# A nanobody against 6-phosphogluconolactonase

## The starting pose

The target was 6-phosphogluconolactonase from an unclassified Candidatus Saccharibacteria organism, possibly a single domain of it.

Target sequence: MNSLQIFENKQDLANEAAKRAVDILQEATLQYGSATWVLAGGTTPELAYKVIATTYLDSLDWSKVMFVMGDERIAPLTSSDNNWHAAEAALLRHIPDATFLRPKSDQSAEVARDDYIMQLESLPKNASGQPRLDLVWLGVGEDGHTLSLFPGHPDFTQTDRLVIAVHNSPKPPSNRISLTLHALMSAEYCDILAAGEGKADALSQALQPDNLLPIAQAARATSASWLIDTAAASRLT

Starting nanobody: QVQLQESGGGLVQAGGSLRLSCAASGNISSNYPMGWYRQAPGKEREFVAAIFRGDTTNYADSVKGRFTISRDNAKNTVYLQMNSLKPEDTAVYYCASISLGYWGQGTQVTVSS

The two are predicted to dock like this:
Amino acid sequence: MNSLQIFENKQDLANEAAKRAVDILQEATLQYGSATWVLAGGTTPELAYKVIATTYLDSLDWSKVMFVMGDERIAPLTSSDNNWHAAEAALLRHIPDATFLRPKSDQSAEVARDDYIMQLESLPKNASGQPRLDLVWLGVGEDGHTLSLFPGHPDFTQTDRLVIAVHNSPKPPSNRISLTLHALMSAEYCDILAAGEGKADALSQALQPDNLLPIAQAARATSASWLIDTAAASRLT
Amino acid sequence: QVQLQESGGGLVQAGGSLRLSCAASGNISSNYPMGWYRQAPGKEREFVAAIFRGDTTNYADSVKGRFTISRDNAKNTVYLQMNSLKPEDTAVYYCASISLGYWGQGTQVTVSS
């Protein structure tokens, strides 16, 4: 069963997420000689990136870490909508020795998708031949989406591709690329980060057995740990 | 402009060896992950080998143990040593700067039985 931790506030959540990330990545570099971390956008991951940049910058050999983005908006590379740009500002600019597998978000979704699949296929593999994802961070949308896998968009459950192009996203920008549930199945660890009362309805549904929201399916596929704050837990019983 | 130039391809008998080279302009080979991909006739391009910062390497299962990727940062050059070649290794081999998306023109490797 997935674990659930409830934190008093968003900062306490971010502090634990940051510590867990560093510990998981360090263990992977010791065990495998490398670590692959799938990043998330959003204000909670950004706060945790800043904790790493201020507290844990010297805790890892970052030259052994490969960074991947779980989903990306098709938008200019410096747009405020760009997940990578936000992660770079908060953390990645401080660790130039790492490997950055950045989506080509300034291309069409189809070009960016095909390019990102080729980048991911170069990553170190697990025993089944899939890219080994040592840590995956997932966020939760108020509608229960994660990555850019939205309710009512069944394509994410019916593909063995690592990356899909997403059009007509319910939230702007409408064009995106996203890792798939198939890609996530190789995750060694997955942490779901959700803060704020706006997430409470989605979380109360997603934690029900056999729920079909994208985040619920991703949580089962990865045996994820849920890291949420009291506001996001406000509708749990 | 970044240019990647492959060399060292050719015809070789099964069981033989070849060494491919990829000369990169600038400091690309030391600063970015570099890799080799290949495309056989009628097939999609597939991953062969990668070398990352920190000297981490990765190989497709079909070549593991037979192929070795390496680099010489002083020469801005990436190598693929291919041993124990098989007819199924016949393909056009492409050098790539994986994260930057630059590709070479490709070099033909043909392994005769």

All structures and outcomes here were computed, and none was measured. Numbering runs sequentially along each chain, without an antibody scheme.

The nanobody's framework residues Tyr37, Arg45, Phe47 and Trp103 lay against a target helix carrying Met118, Glu121 and Ser122. In CDR2, Phe52 covered target Met66, Thr99, Ser122 and Pro124, Arg53 formed a salt bridge with target Asp97, and Asn58 hydrogen-bonded to the backbone of target Ser122 and Leu123. Pro33 in CDR1 rested on target Thr99. In CDR3, Ile98 touched target Gln119 and Ser122, while the Ser99 backbone bonded to target Lys104.

## CDR1 and CDR3

Round 1 put methionine in place of binder Asn31, and predicted binding was much stronger. Neither side chain held a steady target contact, so the effect was probably indirect, perhaps through loop shape. Binder Pro33 gained contact with target Leu101, Thr56 with target Ser34, and Ser99 bonded to the target's Phe100 backbone, while Arg53 lost a bond to the target's Pro96 backbone. This design became the running best.

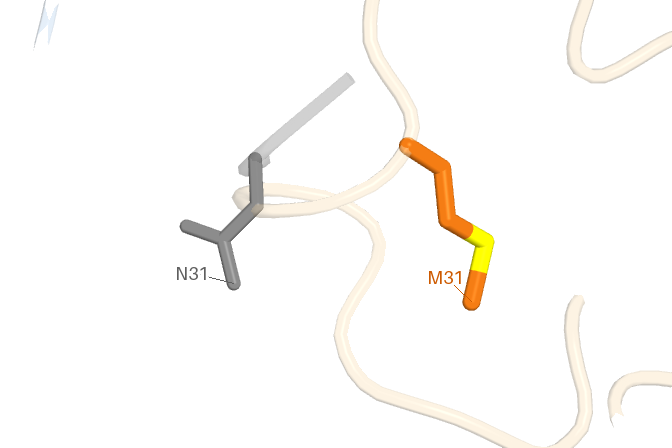
Methionine in place of binder Asn31, with the old binder laid onto the new pose and no target residue near enough to draw; close-ups show old side chains in gray, new ones in orange and target residues in blue. Only one of the repeated predictions is pictured each time, with dashes for its possible hydrogen bonds; the description keeps to bonds found in a majority of the models.

With histidine in place of binder Ile98, round 2 ranked far lower than the running best. Histidine kept contact with target Gln119 but not Ser122. Its backbone bonded to target Lys104, while binder Ser99 lost its bonds to Lys104 and Gln119. A flat, polar ring may fit this helix less well than a branched hydrocarbon.

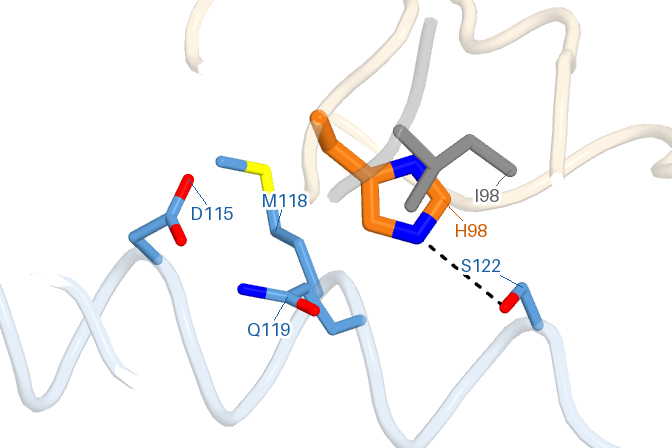
Histidine in place of binder Ile98, with target Asp115, Met118, Gln119 and Ser122.

Round 3 tried arginine in place of binder Gly101, which was predicted to destabilize the complex greatly. Glycine had only grazed target Lys104. Arginine formed a salt bridge with target Asp115 but also pressed its positive charge against Lys104. That repulsion, or the loss of glycine's flexibility, may have outweighed the new pairing.

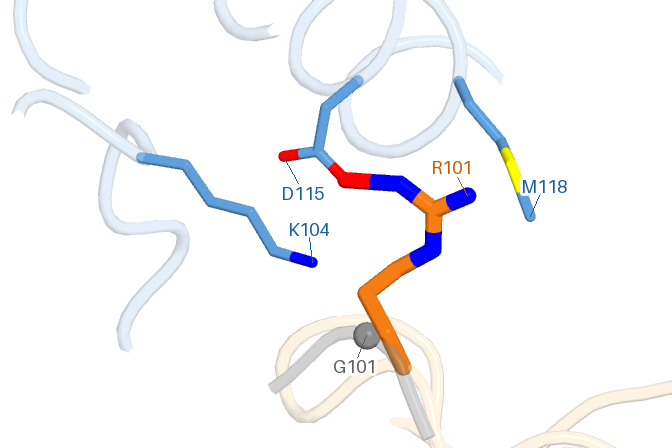
Arginine in place of binder Gly101, with target Lys104, Asp115 and Met118.

Serine in place of binder Ile98, in round 4, made predicted binding much weaker. Its backbone bonded to target Lys104, but the side chain covered neither Gln119 nor Ser122, and all three contacts gained in round 1 disappeared. Serine was probably too small to support the loop against the helix.

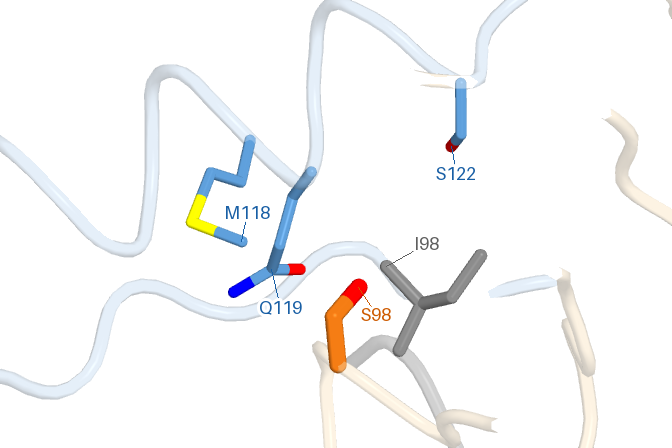
Serine in place of binder Ile98, with target Met118, Gln119 and Ser122.

Round 5 placed valine at binder Ile98 and ranked far worse. Valine retained target Gln119 and took over Ser99's backbone bond to target Lys104, but missed Ser122. Binder Arg53 gained contact with target Ser63, while the contacts with target Phe100 and Leu101 were lost. Since valine is just one carbon shorter, precise shape seemed to matter as well as hydrophobicity. Ile98 stayed.

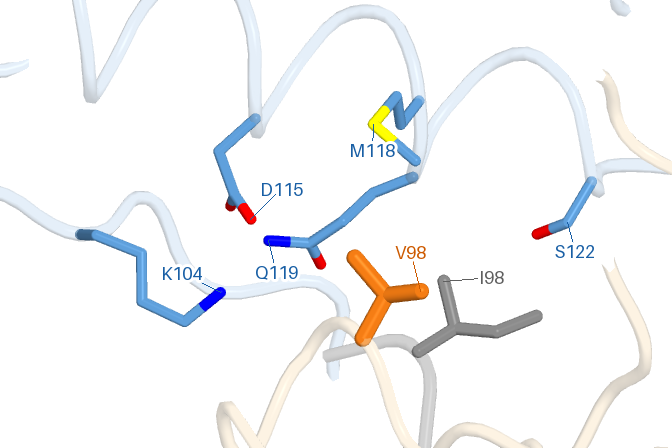
Valine in place of binder Ile98, with target Lys104, Asp115, Met118, Gln119 and Ser122.

## Around the interface rim

In round 6, methionine in place of binder Asn58 was expected to hurt binding. It lay along target Leu123, Pro124 and Lys125, but could not reproduce the amide's hydrogen bonds to the Ser122 and Leu123 backbone. Binder Tyr37 and Ser99 also lost bonds to target Met118 and Gln119, respectively. Extra nonpolar contact apparently did not compensate.

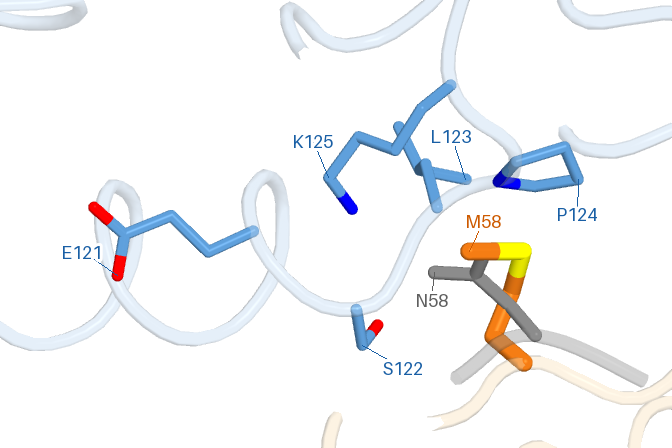
Methionine in place of binder Asn58, with target Glu121 through Lys125.

Aspartate in place of binder Leu100 ranked higher in round 7 and became the running best. Both residues only brushed target Lys104, and binder Thr56 lost contact with target Ser34, so the contacts did not explain the gain. A negative charge near the lysine, or less exposed hydrophobic surface, might have helped.

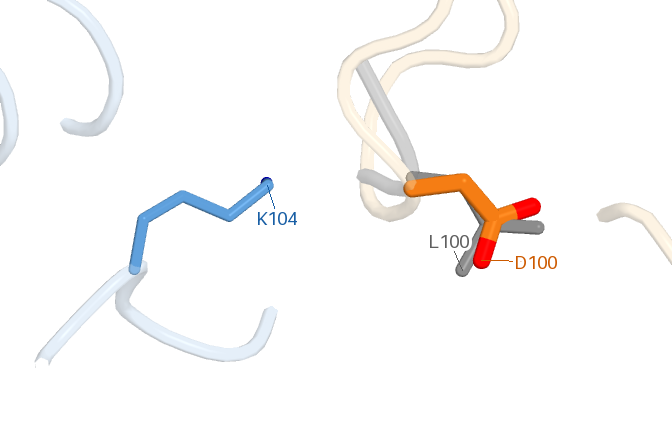
Aspartate in place of binder Leu100, with target Lys104.

Round 8 introduced glutamate in place of binder Tyr32, and predicted binding weakened. Tyrosine had lightly touched target Thr99 and Phe100, whereas glutamate made no lasting contact. The ring may have shielded this strand or supported CDR1, though such faint contacts leave the cause uncertain.

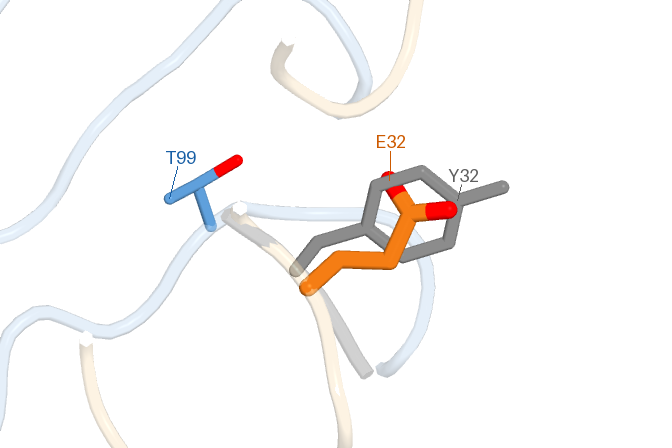
Glutamate in place of binder Tyr32, with target Thr99.

## CDR2 and its neighbors

Tyrosine in place of binder Gly54 ranked lower in round 9. Where glycine had skimmed target Ser63, tyrosine hydrogen-bonded to Asp61 and Ser63 and leaned on Lys64. However, binder Arg53 traded its contacts with target Ala98 for a bond to the Asp97 backbone, and Pro33 left target Thr99. The bulky ring may have displaced neighboring contacts.

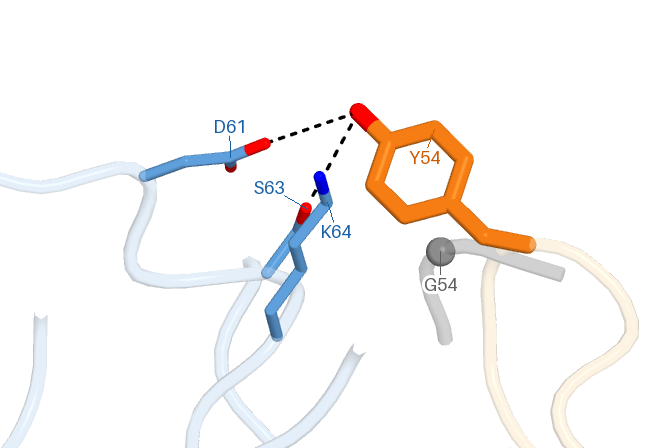
Tyrosine in place of binder Gly54, with target Asp61, Ser63 and Lys64.

Round 10 combined valine in place of binder Thr56, alanine in place of Ser99 and glutamate in place of Asp100, and together they were predicted to stabilize the complex. Threonine had touched only target Met66, while valine, similar in shape but nonpolar, also reached Ser34 and Lys64. Alanine kept the backbone bond to target Lys104 but gave up serine's bond to Phe100. Glutamate, like aspartate, remained at the edge of Lys104's reach. Binder Gly54 gained a backbone bond to target Lys64, and Pro33 lost target Thr99. No single substitution could be credited, and all three entered the running best.

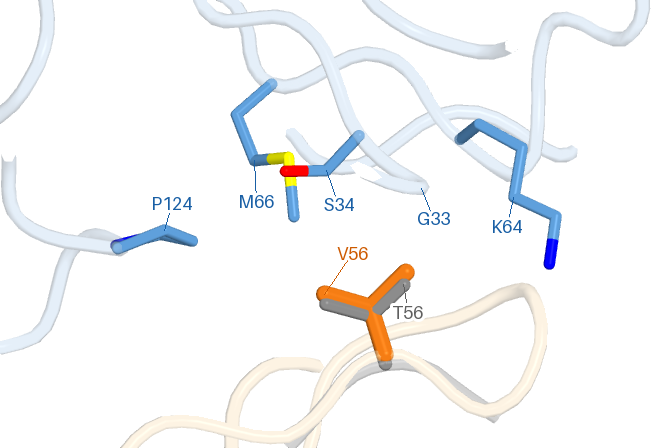
Valine in place of binder Thr56, with target Gly33, Ser34, Lys64, Met66 and Pro124.

Isoleucine in place of binder Val56, in round 11, left predicted binding essentially unchanged. It met the same target residues, Ser34, Lys64 and Met66. Binder Gly54 lost its bond to Lys64 as Arg53 gained one to the target's Asp97 backbone. The site appeared to tolerate the extra carbon without rewarding it, and valine stayed.

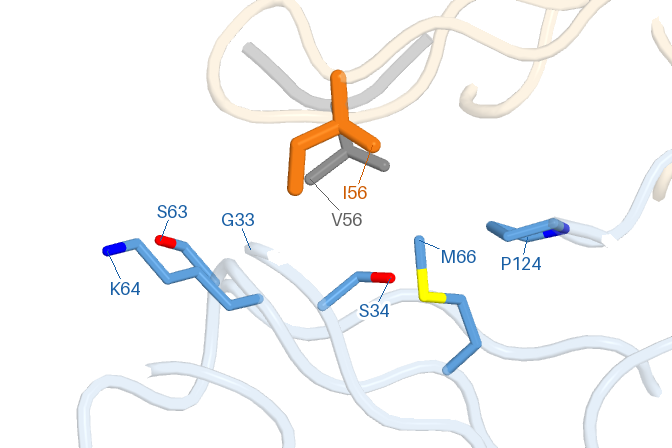
Isoleucine in place of binder Val56, with target Gly33, Ser34, Ser63, Lys64, Met66 and Pro124.

Round 12 put glycine in place of binder Arg53 and ranked worse. Arginine had lain across target Asp97 and Ala98, bonding to the Ala98 backbone. Glycine offered only a backbone bond to target Thr99, suggesting that the long side chain's coverage of this loop was useful.

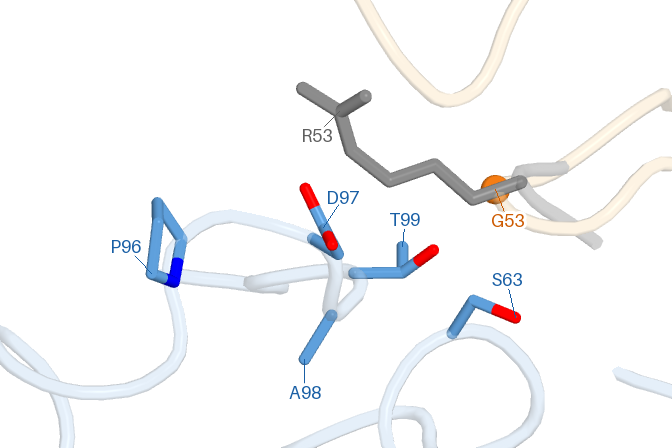
Glycine in place of binder Arg53, with target Ser63 and Pro96 through Thr99.

Predicted binding was much weaker with phenylalanine in place of binder Asn58 in round 13. The ring touched only target Pro124 and lacked both of asparagine's hydrogen bonds. Binder Phe52 lost target Pro124, while Gly54 lost target Lys64 and Val56 lost target Ser34, although Arg53 bonded to the target's Asp97 backbone. As with methionine, the missing amide was a likely cause, here perhaps compounded by crowding.

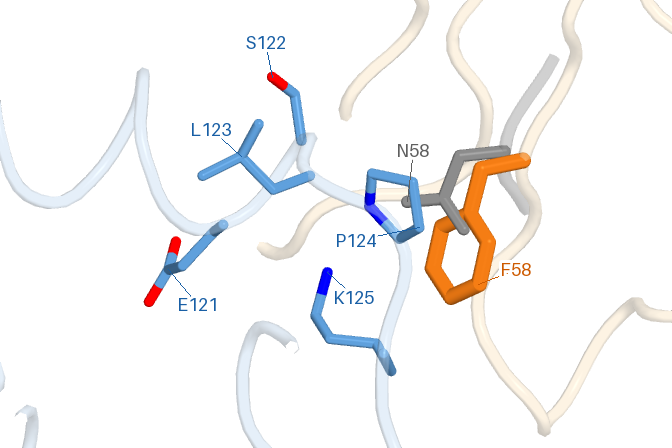
Phenylalanine in place of binder Asn58, with target Glu121 through Lys125.

Round 14 combined histidine in place of binder Phe52, alanine in place of Arg53 and arginine in place of Gly101, and ranked far lower. Histidine added hydrogen bonds to target Thr99 and Ser122 but no longer covered Leu123 or Pro124. Alanine touched target Ala98 and bonded through its backbone to Thr99, abandoning Asp97. Arginine again paired with target Asp115. Binder Ala50 and Asn58 gained helix contacts, while Tyr37 lost its bond to target Met118. Arg101 and removal of the Arg53 side chain had each ranked poorly before, so histidine's own effect remained unknown.

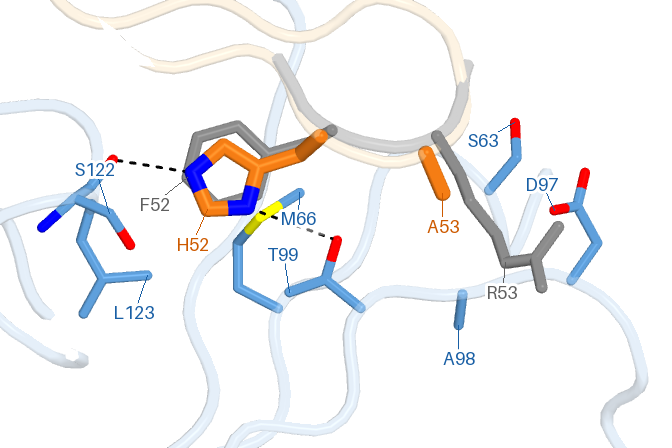
Histidine and alanine in place of binder Phe52 and Arg53, with target Ser63, Met66, Asp97, Ala98, Thr99, Ser122 and Leu123.

## The whole interface

The overall best design came from round 10 and carried Met31, Val56, Ala99 and Glu100. It ranked far above the start, with a confidently predicted interface.

Final nanobody: QVQLQESGGGLVQAGGSLRLSCAASGNISSMYPMGWYRQAPGKEREFVAAIFRGDVTNYADSVKGRFTISRDNAKNTVYLQMNSLKPEDTAVYYCASIAEGYWGQGTQVTVSS

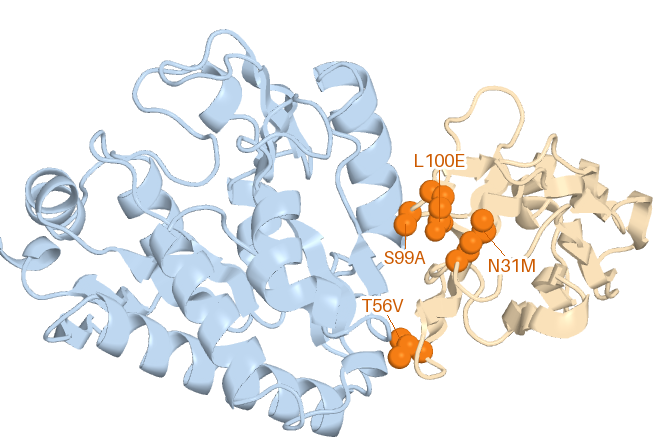
The final complex, with the target pale blue, the binder pale orange and side chains that differ from the start as orange spheres.

The predictions favored keeping binder Asn58 to hydrogen-bond with the target's Ser122 and Leu123 backbone, Arg53 to cover target Asp97 and Ala98, and a branched nonpolar residue at binder position 56 beside target Met66. Isoleucine was preferred at binder position 98, although it contacted only target Gln119 in the final model. Binder Phe52, spanning target Met66 to Pro124, and Tyr37, Phe47 and Trp103 on the helix also carried the interface, but were never varied alone.

At the binder's edges, the predictions favored Met31, Tyr32 and an acidic residue at position 100, for reasons the contacts left open. They argued against tyrosine at 54, arginine at 101, shorter or polar replacements at 98, and nonpolar residues at 58. A new hydrogen bond or salt bridge was not enough to raise the ranking when it came with lost packing or a nearby like charge.